The surface that the binder covers on its target, a bacterial conjugal transfer protein, is built mostly from helices and their connecting loops. It presents leucine, isoleucine and aromatic side chains, interspersed with acidic ones. The 76-residue minibinder lays its long third helix across this surface, with further contacts from the loop after its first helix and from its C-terminal tail. All structures and effects on binding described here are computed, not measured.

Target sequence: MYELRVQIEAVPTVEGDILSAWFTLPIDEELFSERLGVDAESNDYRITEKELPFAEEVDEDTTVDRLNDFYYTYESLPADLKEDYGELMCHFTSLEELHQHRHDIIHYSWCKNMADVAKHLLDNDPAFAEIDERLVRYFNFEAYGQYLDDNGKFIETEHGIYELP

Starting binder: GPLTLVEKRKRVPRDFFKDPGIAREFAELVEAGPEAEDKELLRKVLFIADFILAHMERFEERQAMWRRGEKPELPR

Modelled complex:
């Protein structure tokens, strides 16, 4: 269970000292004001540290509202996509884009390679189940898997293979 | 216009068959059609080829739909 949190400092410094605190997402705006002495709707703070899977979305000027938006977007992802978030984000431009396509991604969690994917896709056709086992020897699942890989977007993680839009 | 069965079957890549001998027999059987000597083998090979072609067509349409910004129906 990862704790999603950021360190935020008040700008300008209140009382001559730098006020800073760690906040677990989502940030409660009253708690924010109590700890930092500045309004969460102001520009009077900066993010200084990040412990987030989506850290690349967050810079020092990201607002509390935007942080909470990123949090809810991330938490609404299916569990498998969160588990492979880093690998999946190599193929999307943003958390929002991944989220937009979250139901367009197919996870073949039982597949180790493209031949497994090829076999699975054919096995899901009820008519293919009528082909006796001897006929399967005529078909090259590795070659069909390569065809799929050449003509679609597939990535392998330690949790199987994903087909991406 | 739409491709005939003979024209569609010729589109099955030869490397989708386990070995070159089977791929060669497939090509010869498609050309011979009803005149094939081994009709049981012909029936088996054509049956597999037709399923392969159907799946290739569905997958290619799925990719084309994504490129057009449309949502295809996804497999289960």
């Amino acid at each position: 269970m990862y704790e999603l949190r950021v360190q935020i400092e008040a700008v300008p410094t209140v009382e001559g000292d730098i006020l800073s605190a760690w906040f677990t997402l989502p940030i409660d705006e009253e708690l924010f004001s109590e700890r930092l002495g500045v309004d969460a709707e102001s520009n009077d703070y900066r993010i200084t540290e990040k412990e987030l899977p989506f850290a690349e979305e967050v810079d020092e000027d990201t607002t509390v509202d935007r942080l909470n938006d990123f949090y809810y977007t991330y938490e609404s992802l299916p569990a498998d996509l969160k588990e492979d978030y880093g690998e999946l984000m190599c193929h999307f431009t943003s958390l929002e884009e991944l989220h937009q396509h979250r139901h367009d991604i197919i996870h073949y969690s039982w597949c180790k390679n493209m031949a497994d994917v090829a076999k699975h896709l054919l096995d899901n056709d009820p008519a293919f189940a009528e082909i006796d086992e001897r006929l399967v020897r005529y078909f090259n699942f590795e070659a069909y898997g390569q065809y799929l890989d050449d003509n679609g977007k597939f990535i392998e993680t330690e949790h199987g293979i994903y087909e991406l839009p | 216009g739409p491709l005939t069965l003979v024209e569609k079957r010729k589109r099955v890549p030869r490397d989708f068959f386990k070995d070159p001998g089977i791929a060669r027999e497939f090509a010869e059987l498609v050309e011979a059609g009803p005149e094939a000597e081994d009709k049981e083998l012909l029936r088996k090979v054509l049956f597999i080829a037709d399923f392969i072609l159907a799946h290739m067509e569905r997958f290619e349409e799925r990719q084309a739909m994504w490129r057009r910004g449309e949502k295809p129906e996804l497999p289960r």

Each round mutates the parent, meaning the best design so far. Residues numbered above 100 belong to the target, and all others mentioned belong to the binder.

## Round 1: R58S

Predicted affinity is compromised by R58S. In the binder's third helix, Arg58 forms a salt bridge with target Asp125. Serine, short and uncharged, makes no steady contact, and Lys18 also loses its packing against Arg137. The missing charge pair is the likely cost, and the mutation is dropped.

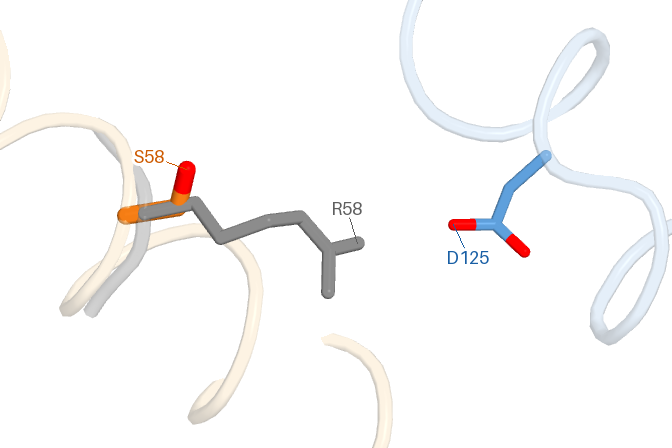
R58S beside Asp125, with the old side chain in gray, the new one in orange and the target in blue. Throughout, dashed lines are the polar contacts of just the one model drawn; the text follows the consensus of the predictions, so the two can differ.

## Round 2: F17Y, I52M, E60R

Compared with the parent, F17Y, I52M and E60R together are predicted to reduce affinity greatly. Loop residue Phe17 originally grazes Tyr138 and Asn140, while in the third helix Ile52 rests on Phe139 and Glu60 packs against and hydrogen-bonds to Tyr147. The variant cannot be placed reliably on the target. Reversing the charge at position 60 may disrupt that hydrogen bond, but the three effects cannot be separated.

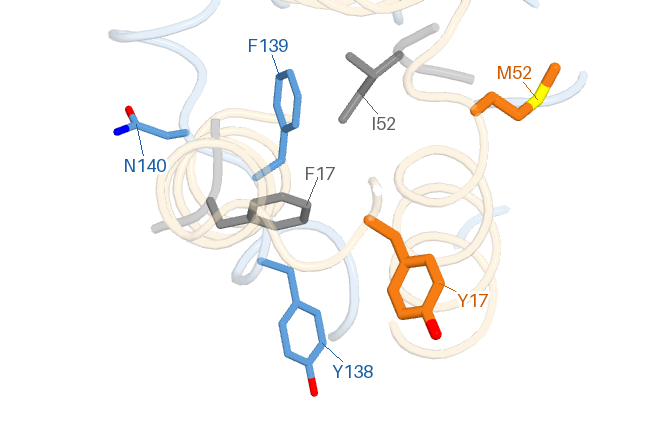
I52M and F17Y, superposed on the parent's pose near target Tyr138, Phe139 and Asn140.

## Round 3: K18L

Introducing K18L sharply lowers predicted affinity. Lys18, in the binder's loop, lies along target residues Arg137 to Asn140 and makes a main-chain hydrogen bond with Tyr138. Leucine keeps all of this except the Arg137 contact, and Phe47 gains one with Glu130. These modest changes do not explain so large a loss, although removing a positive charge near an acidic target may contribute.

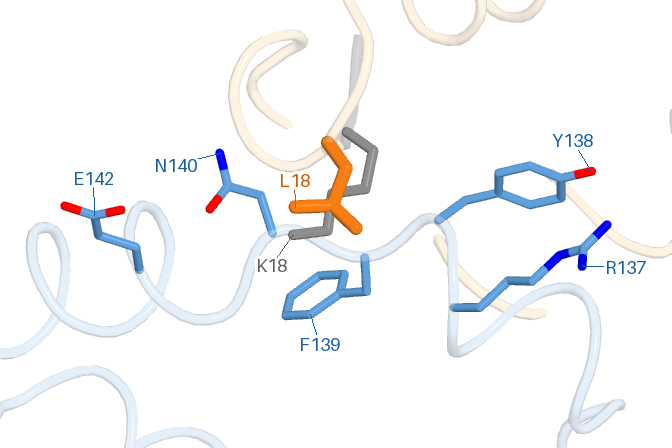
K18L with target residues Arg137 to Asn140 and Glu142.

## Round 4: I22Y

With I22Y, the binder is expected to bind far more loosely than its parent. Ile22, in the second helix, sits against Tyr138, and the variant yields no dependable binding geometry. A bulky phenol ring may not fit where the compact aliphatic side chain does.

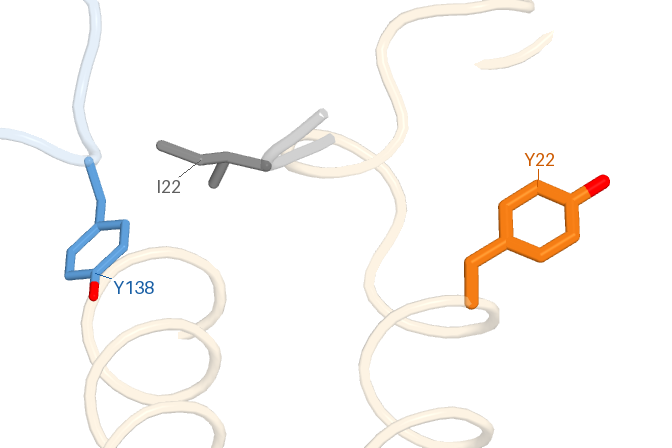
I22Y overlaid on the parent's pose beside target Tyr138.

## Round 5: F16N

F16N is a large loss for modelled binding. From the binder's loop, Phe16 contacts Phe139, Ala143, Tyr144 and Tyr147, and its backbone pairs with that of Asn140. The small, polar asparagine holds none of these contacts, and Lys18 and Ile22 lose packing as well, though Gln63 gains a contact with Gly152. The ring appears to anchor the surrounding segment on an aromatic patch.

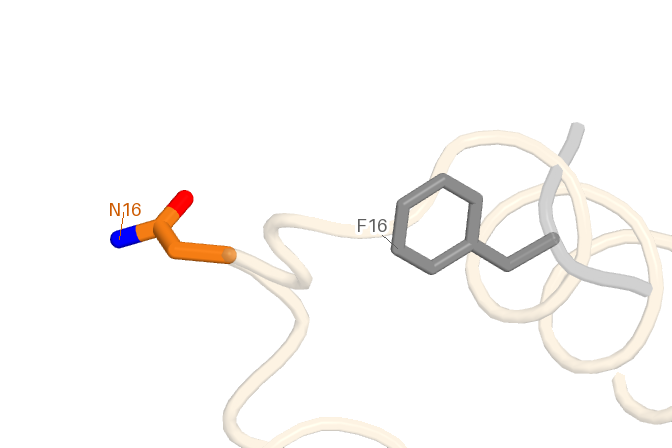
F16N, with the parent superposed on the new pose and no target residue near enough to draw.

## Round 6: F17M

The computed verdict on F17M is a heavy loss. Phe17 only brushes Tyr138 and Asn140, yet the methionine variant has no reliable placement on the target. Direct contacts do not account for this; the ring may help to shape the binder's loop. The starting design remains the parent.

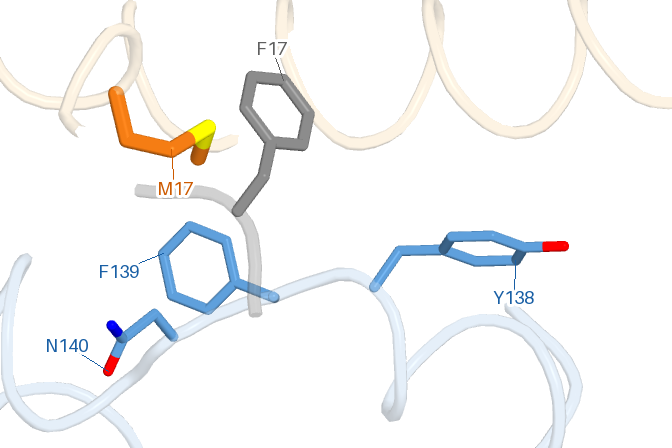
F17M overlaid on the parent's pose near target Tyr138, Phe139 and Asn140.

## Round 7: D15N, I22L, L53I

With D15N, I22L and L53I, predicted affinity is greatly improved. At the end of the first helix, Asn15 retains the backbone hydrogen bond to Asn140 while shedding a negative charge. Leu22 keeps the Tyr138 contact and also reaches Leu135. Position 53, in the third helix, has no steady contact before or after. Elsewhere Phe47 gains Glu130, while Lys18 loses Arg137 and Met56 loses Tyr144.

Broader packing at position 22 and less repulsion from an acidic target are both plausible causes, but neither is tested alone. All three mutations pass into the new parent.

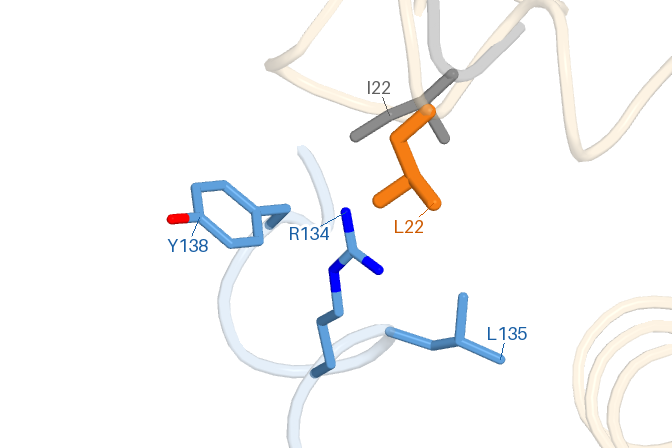
I22L with target Arg134, Leu135 and Tyr138.

## Round 8: F47Y, H55S, W66F

F47Y, H55S and W66F, all in the third helix, are predicted to weaken binding severely. Tyr47 keeps its predecessor's contacts with Glu130 and Ile131 and adds a hydrogen bond to the Ala127 backbone. Phe66, like tryptophan, lies against Asp104 and Pro165. Ser55, however, gives up histidine's packing on Leu122 and Asp125 and its hydrogen bond to Asp125. That makes H55S the likeliest cause, though it is not isolated.

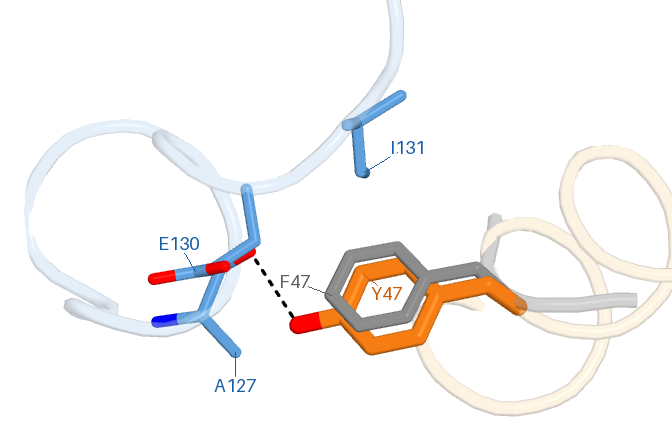
F47Y with target Ala127, Glu130 and Ile131.

## Round 9: D19E, F51M, H55F

Introducing D19E, F51M and H55F lowers computed affinity. Loop position 19 loses a marginal contact with Tyr138. In the third helix, Met51 keeps Leu122, Phe128 and Ile131 but trades Asp125 and Ala127 for Phe139. Phe55 adds contacts with Phe128 and Tyr144, including a backbone hydrogen bond to the latter, but its ring cannot hydrogen-bond to Asp125. The salt bridge from Lys44 to Asp132 also disappears. The added packing seemingly fails to repay the lost polar pairings.

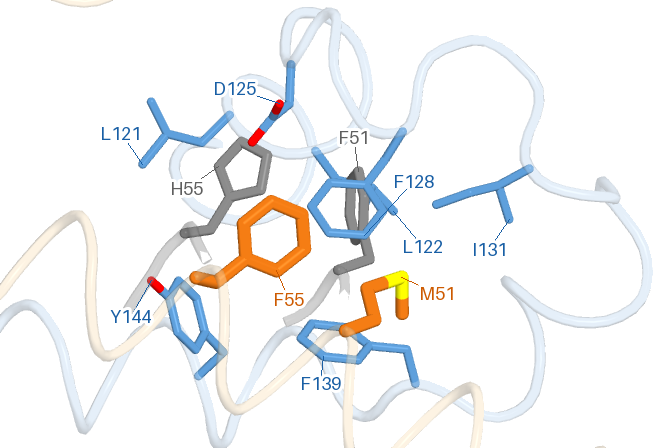
H55F and F51M among target residues including Leu122, Asp125, Phe128 and Tyr144.

## Round 10: Q63Y

Q63Y is expected to leave the binder much more weakly bound than its parent. Gln63, in the third helix, sits just within reach of Asn151, Gly152 and Glu163, and no trustworthy complex emerges with tyrosine there. Light contact need not mean spare room, and the rigid ring may crowd the target.

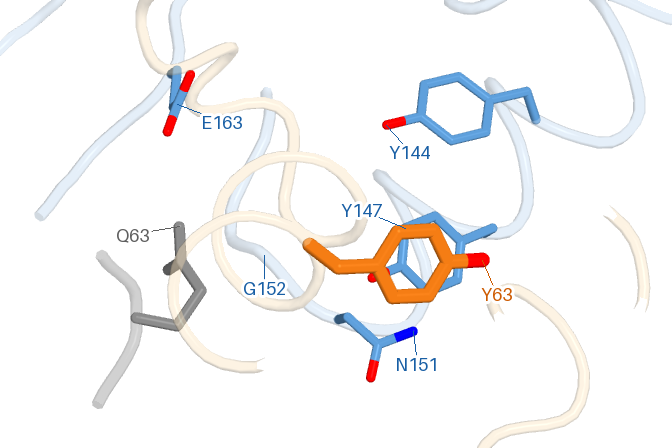
Q63Y superposed on the parent's pose near target Tyr144, Tyr147, Asn151, Gly152 and Glu163.

## Round 11: F16Y

F16Y is a gain for predicted binding. Unlike asparagine in round 5, tyrosine preserves the ring's contacts with Phe139, Ala143, Tyr144 and Tyr147 and the main-chain bond to Asn140. Phe17 now settles against Leu135 and Tyr138, and Ile52 against Leu122, while Asn15 loses its bond to Asn140. The new hydroxyl has no evident partner on the target, so the benefit may come from a subtle reseating of the loop. This variant becomes the parent.

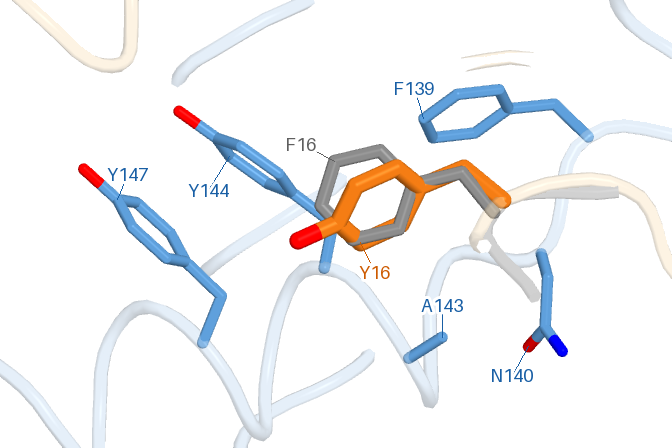
F16Y with target Phe139, Asn140, Ala143, Tyr144 and Tyr147.

## Round 12: I52Y

For I52Y, the computed verdict is a large loss. Ile52 fits among Leu122, Phe139 and Tyr144. Tyrosine gives up Leu122 and hydrogen-bonds to the Asn140 backbone. Some contacts appear elsewhere, but Tyr16 loses Phe139 and Tyr147, and Phe17 loses Leu135. The larger side chain probably competes with the binder's own loop for the same patch.

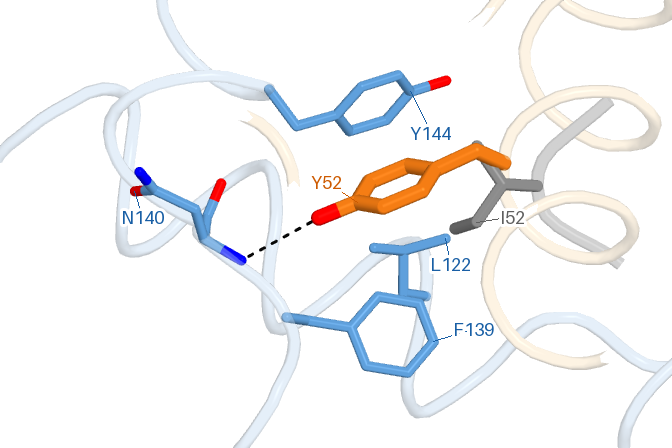
I52Y with target Leu122, Phe139, Asn140 and Tyr144.

## Round 13: K71G

Modelled affinity is badly compromised by K71G. Lys71, in the tail, only skims Asp104, and glycine makes no lasting contact. Trp66 loses Asp104 and Phe17 loses Leu135 and Phe139, despite new contacts for Leu41, Lys44 and Gln63. The lysine's own contact seems too slight to explain the result; glycine may loosen the tail, or the lost charge may matter.

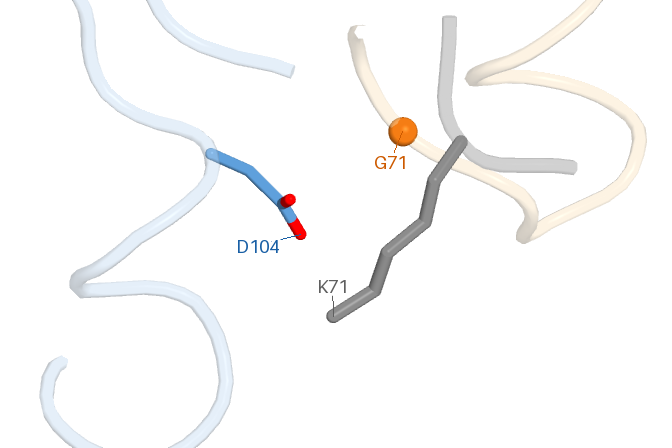
K71G beside target Asp104.

## Round 14: F47G, F51Y, K71Q

Relative to the parent, F47G, F51Y and K71Q are predicted to cut affinity steeply. Tyr51 keeps the phenylalanine's packing and hydrogen-bonds to the Leu122 backbone, and Gln71 hydrogen-bonds to Asp104. Gly47, however, abandons Glu130 and Ile131, and Tyr16 and Phe17 lose some packing. Glycine both removes a ring and tends to destabilize helices, which may outweigh the new bonds, although the mutations are tested only together.

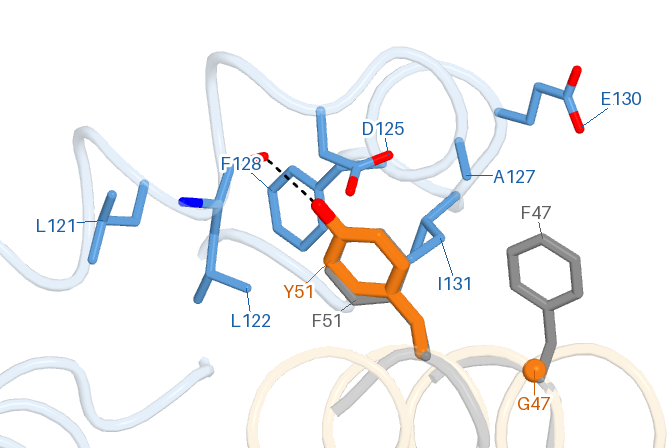
F51Y and F47G with target residues including Leu122, Phe128, Glu130 and Ile131.

## Round 15: R76A

Introducing R76A keeps predicted affinity about where it is. The binder's last residue, Arg76, makes a backbone hydrogen bond to His120, whereas alanine merely grazes His120 and Asn124. Gln63 gains a contact with Gly152. A bond at a mobile chain end may be worth little, and the parent is retained.

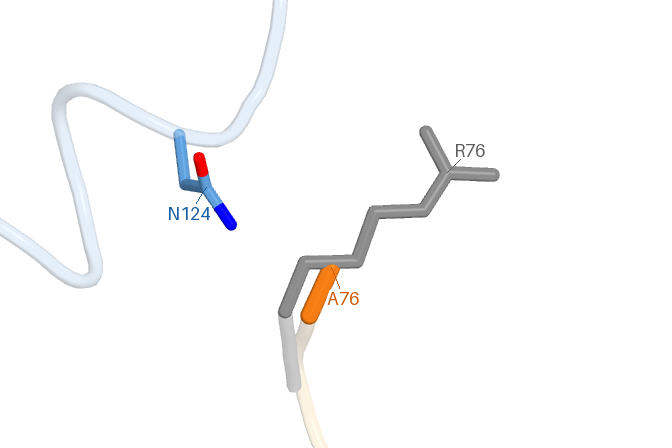
R76A beside target Asn124.

## Round 16: K18R, F59L, L74M

With K18R, F59L and L74M, binding is expected to be far looser. Arg18 keeps the main-chain bond to Tyr138, exchanges packing on Phe139 for a hydrogen bond to its backbone, and adds a salt bridge with Glu142. Neighbouring Phe17 loses its packing. In the third helix, Leu59 keeps Leu148 and Asn151 and gains Tyr147, but falls short of Gly152 and Phe154. In the tail, Met74 holds Ile106 and releases Asp104. Packing lost at several sites plausibly outweighs the new charge pair.

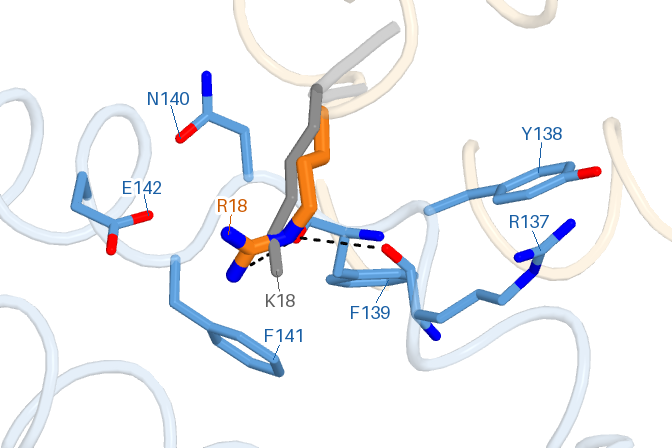
K18R with target residues Arg137 to Glu142.

## Round 17: Y16H, L22H, F47L

Y16H, L22H and F47L together are a major loss for predicted binding. All three positions disengage: 16 from the aromatic patch, 22 from Tyr138, and 47 from Glu130 and Ile131. Lys18 also loses its main-chain bond to Tyr138, while His55 gains contacts with Leu121 and Tyr144. Smaller or more polar side chains apparently cannot hold this part of the interface, though no single mutation can be blamed.

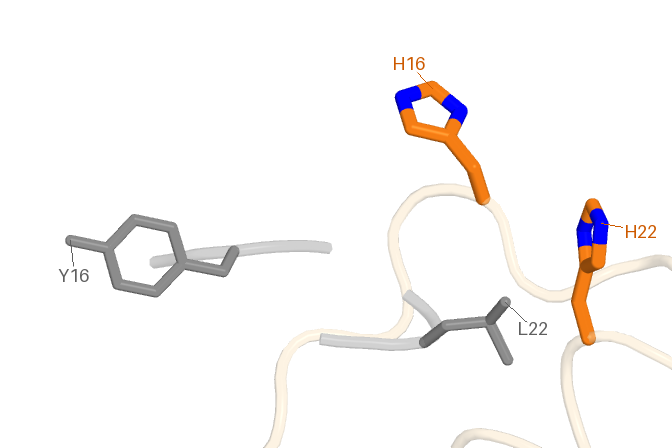
Y16H and L22H, with the parent superposed on the new pose and no target residue near enough to draw.

## What the target favors

The best design is the parent from round 11, which carries D15N, F16Y, I22L and L53I. Its interface is modelled with confidence, and it is predicted to bind far better than the starting design.

Final binder: GPLTLVEKRKRVPRNYFKDPGLAREFAELVEAGPEAEDKELLRKVLFIADFIIAHMERFEERQAMWRRGEKPELPR

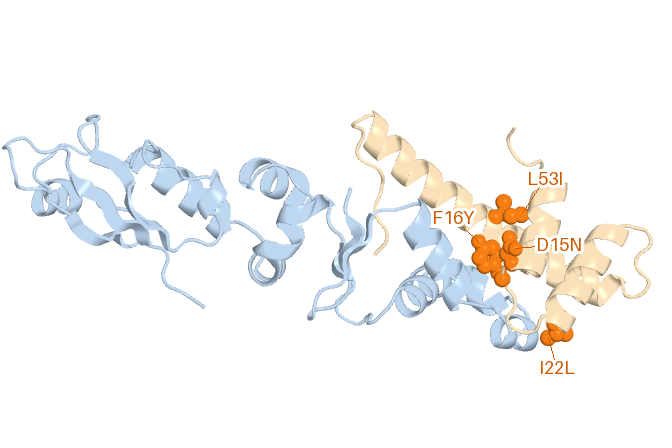
The final complex, with the target in pale blue, the binder in pale orange and side chains that differ from the start as orange spheres.

In the binder's loop, the predictions favor a six-membered aromatic ring at position 16, tyrosine ahead of phenylalanine, against target Phe139, Tyr144 and Tyr147. Phe17 and Lys18 are best retained beside it, with an aliphatic residue at 22 against Tyr138.

Along the third helix, they favor a compact hydrophobic side chain at 52 and arginine at 58 to pair with Asp125. Combined mutations suggest, less firmly, keeping phenylalanines at 47, 51 and 59 and the hydrogen-bonding histidine at 55. The best model also pairs Lys44 with Asp132 and Arg62 with Glu163, although neither is tested directly. In the tail, lysine is preferred to glycine at 71, while position 76 tolerates alanine.

The predictions disfavor tyrosine's bulk at 22, 52 and 63, and the removal of anchoring rings. Variants that gain a hydrogen bond or salt bridge while giving up established packing repeatedly score as weaker binders in the models.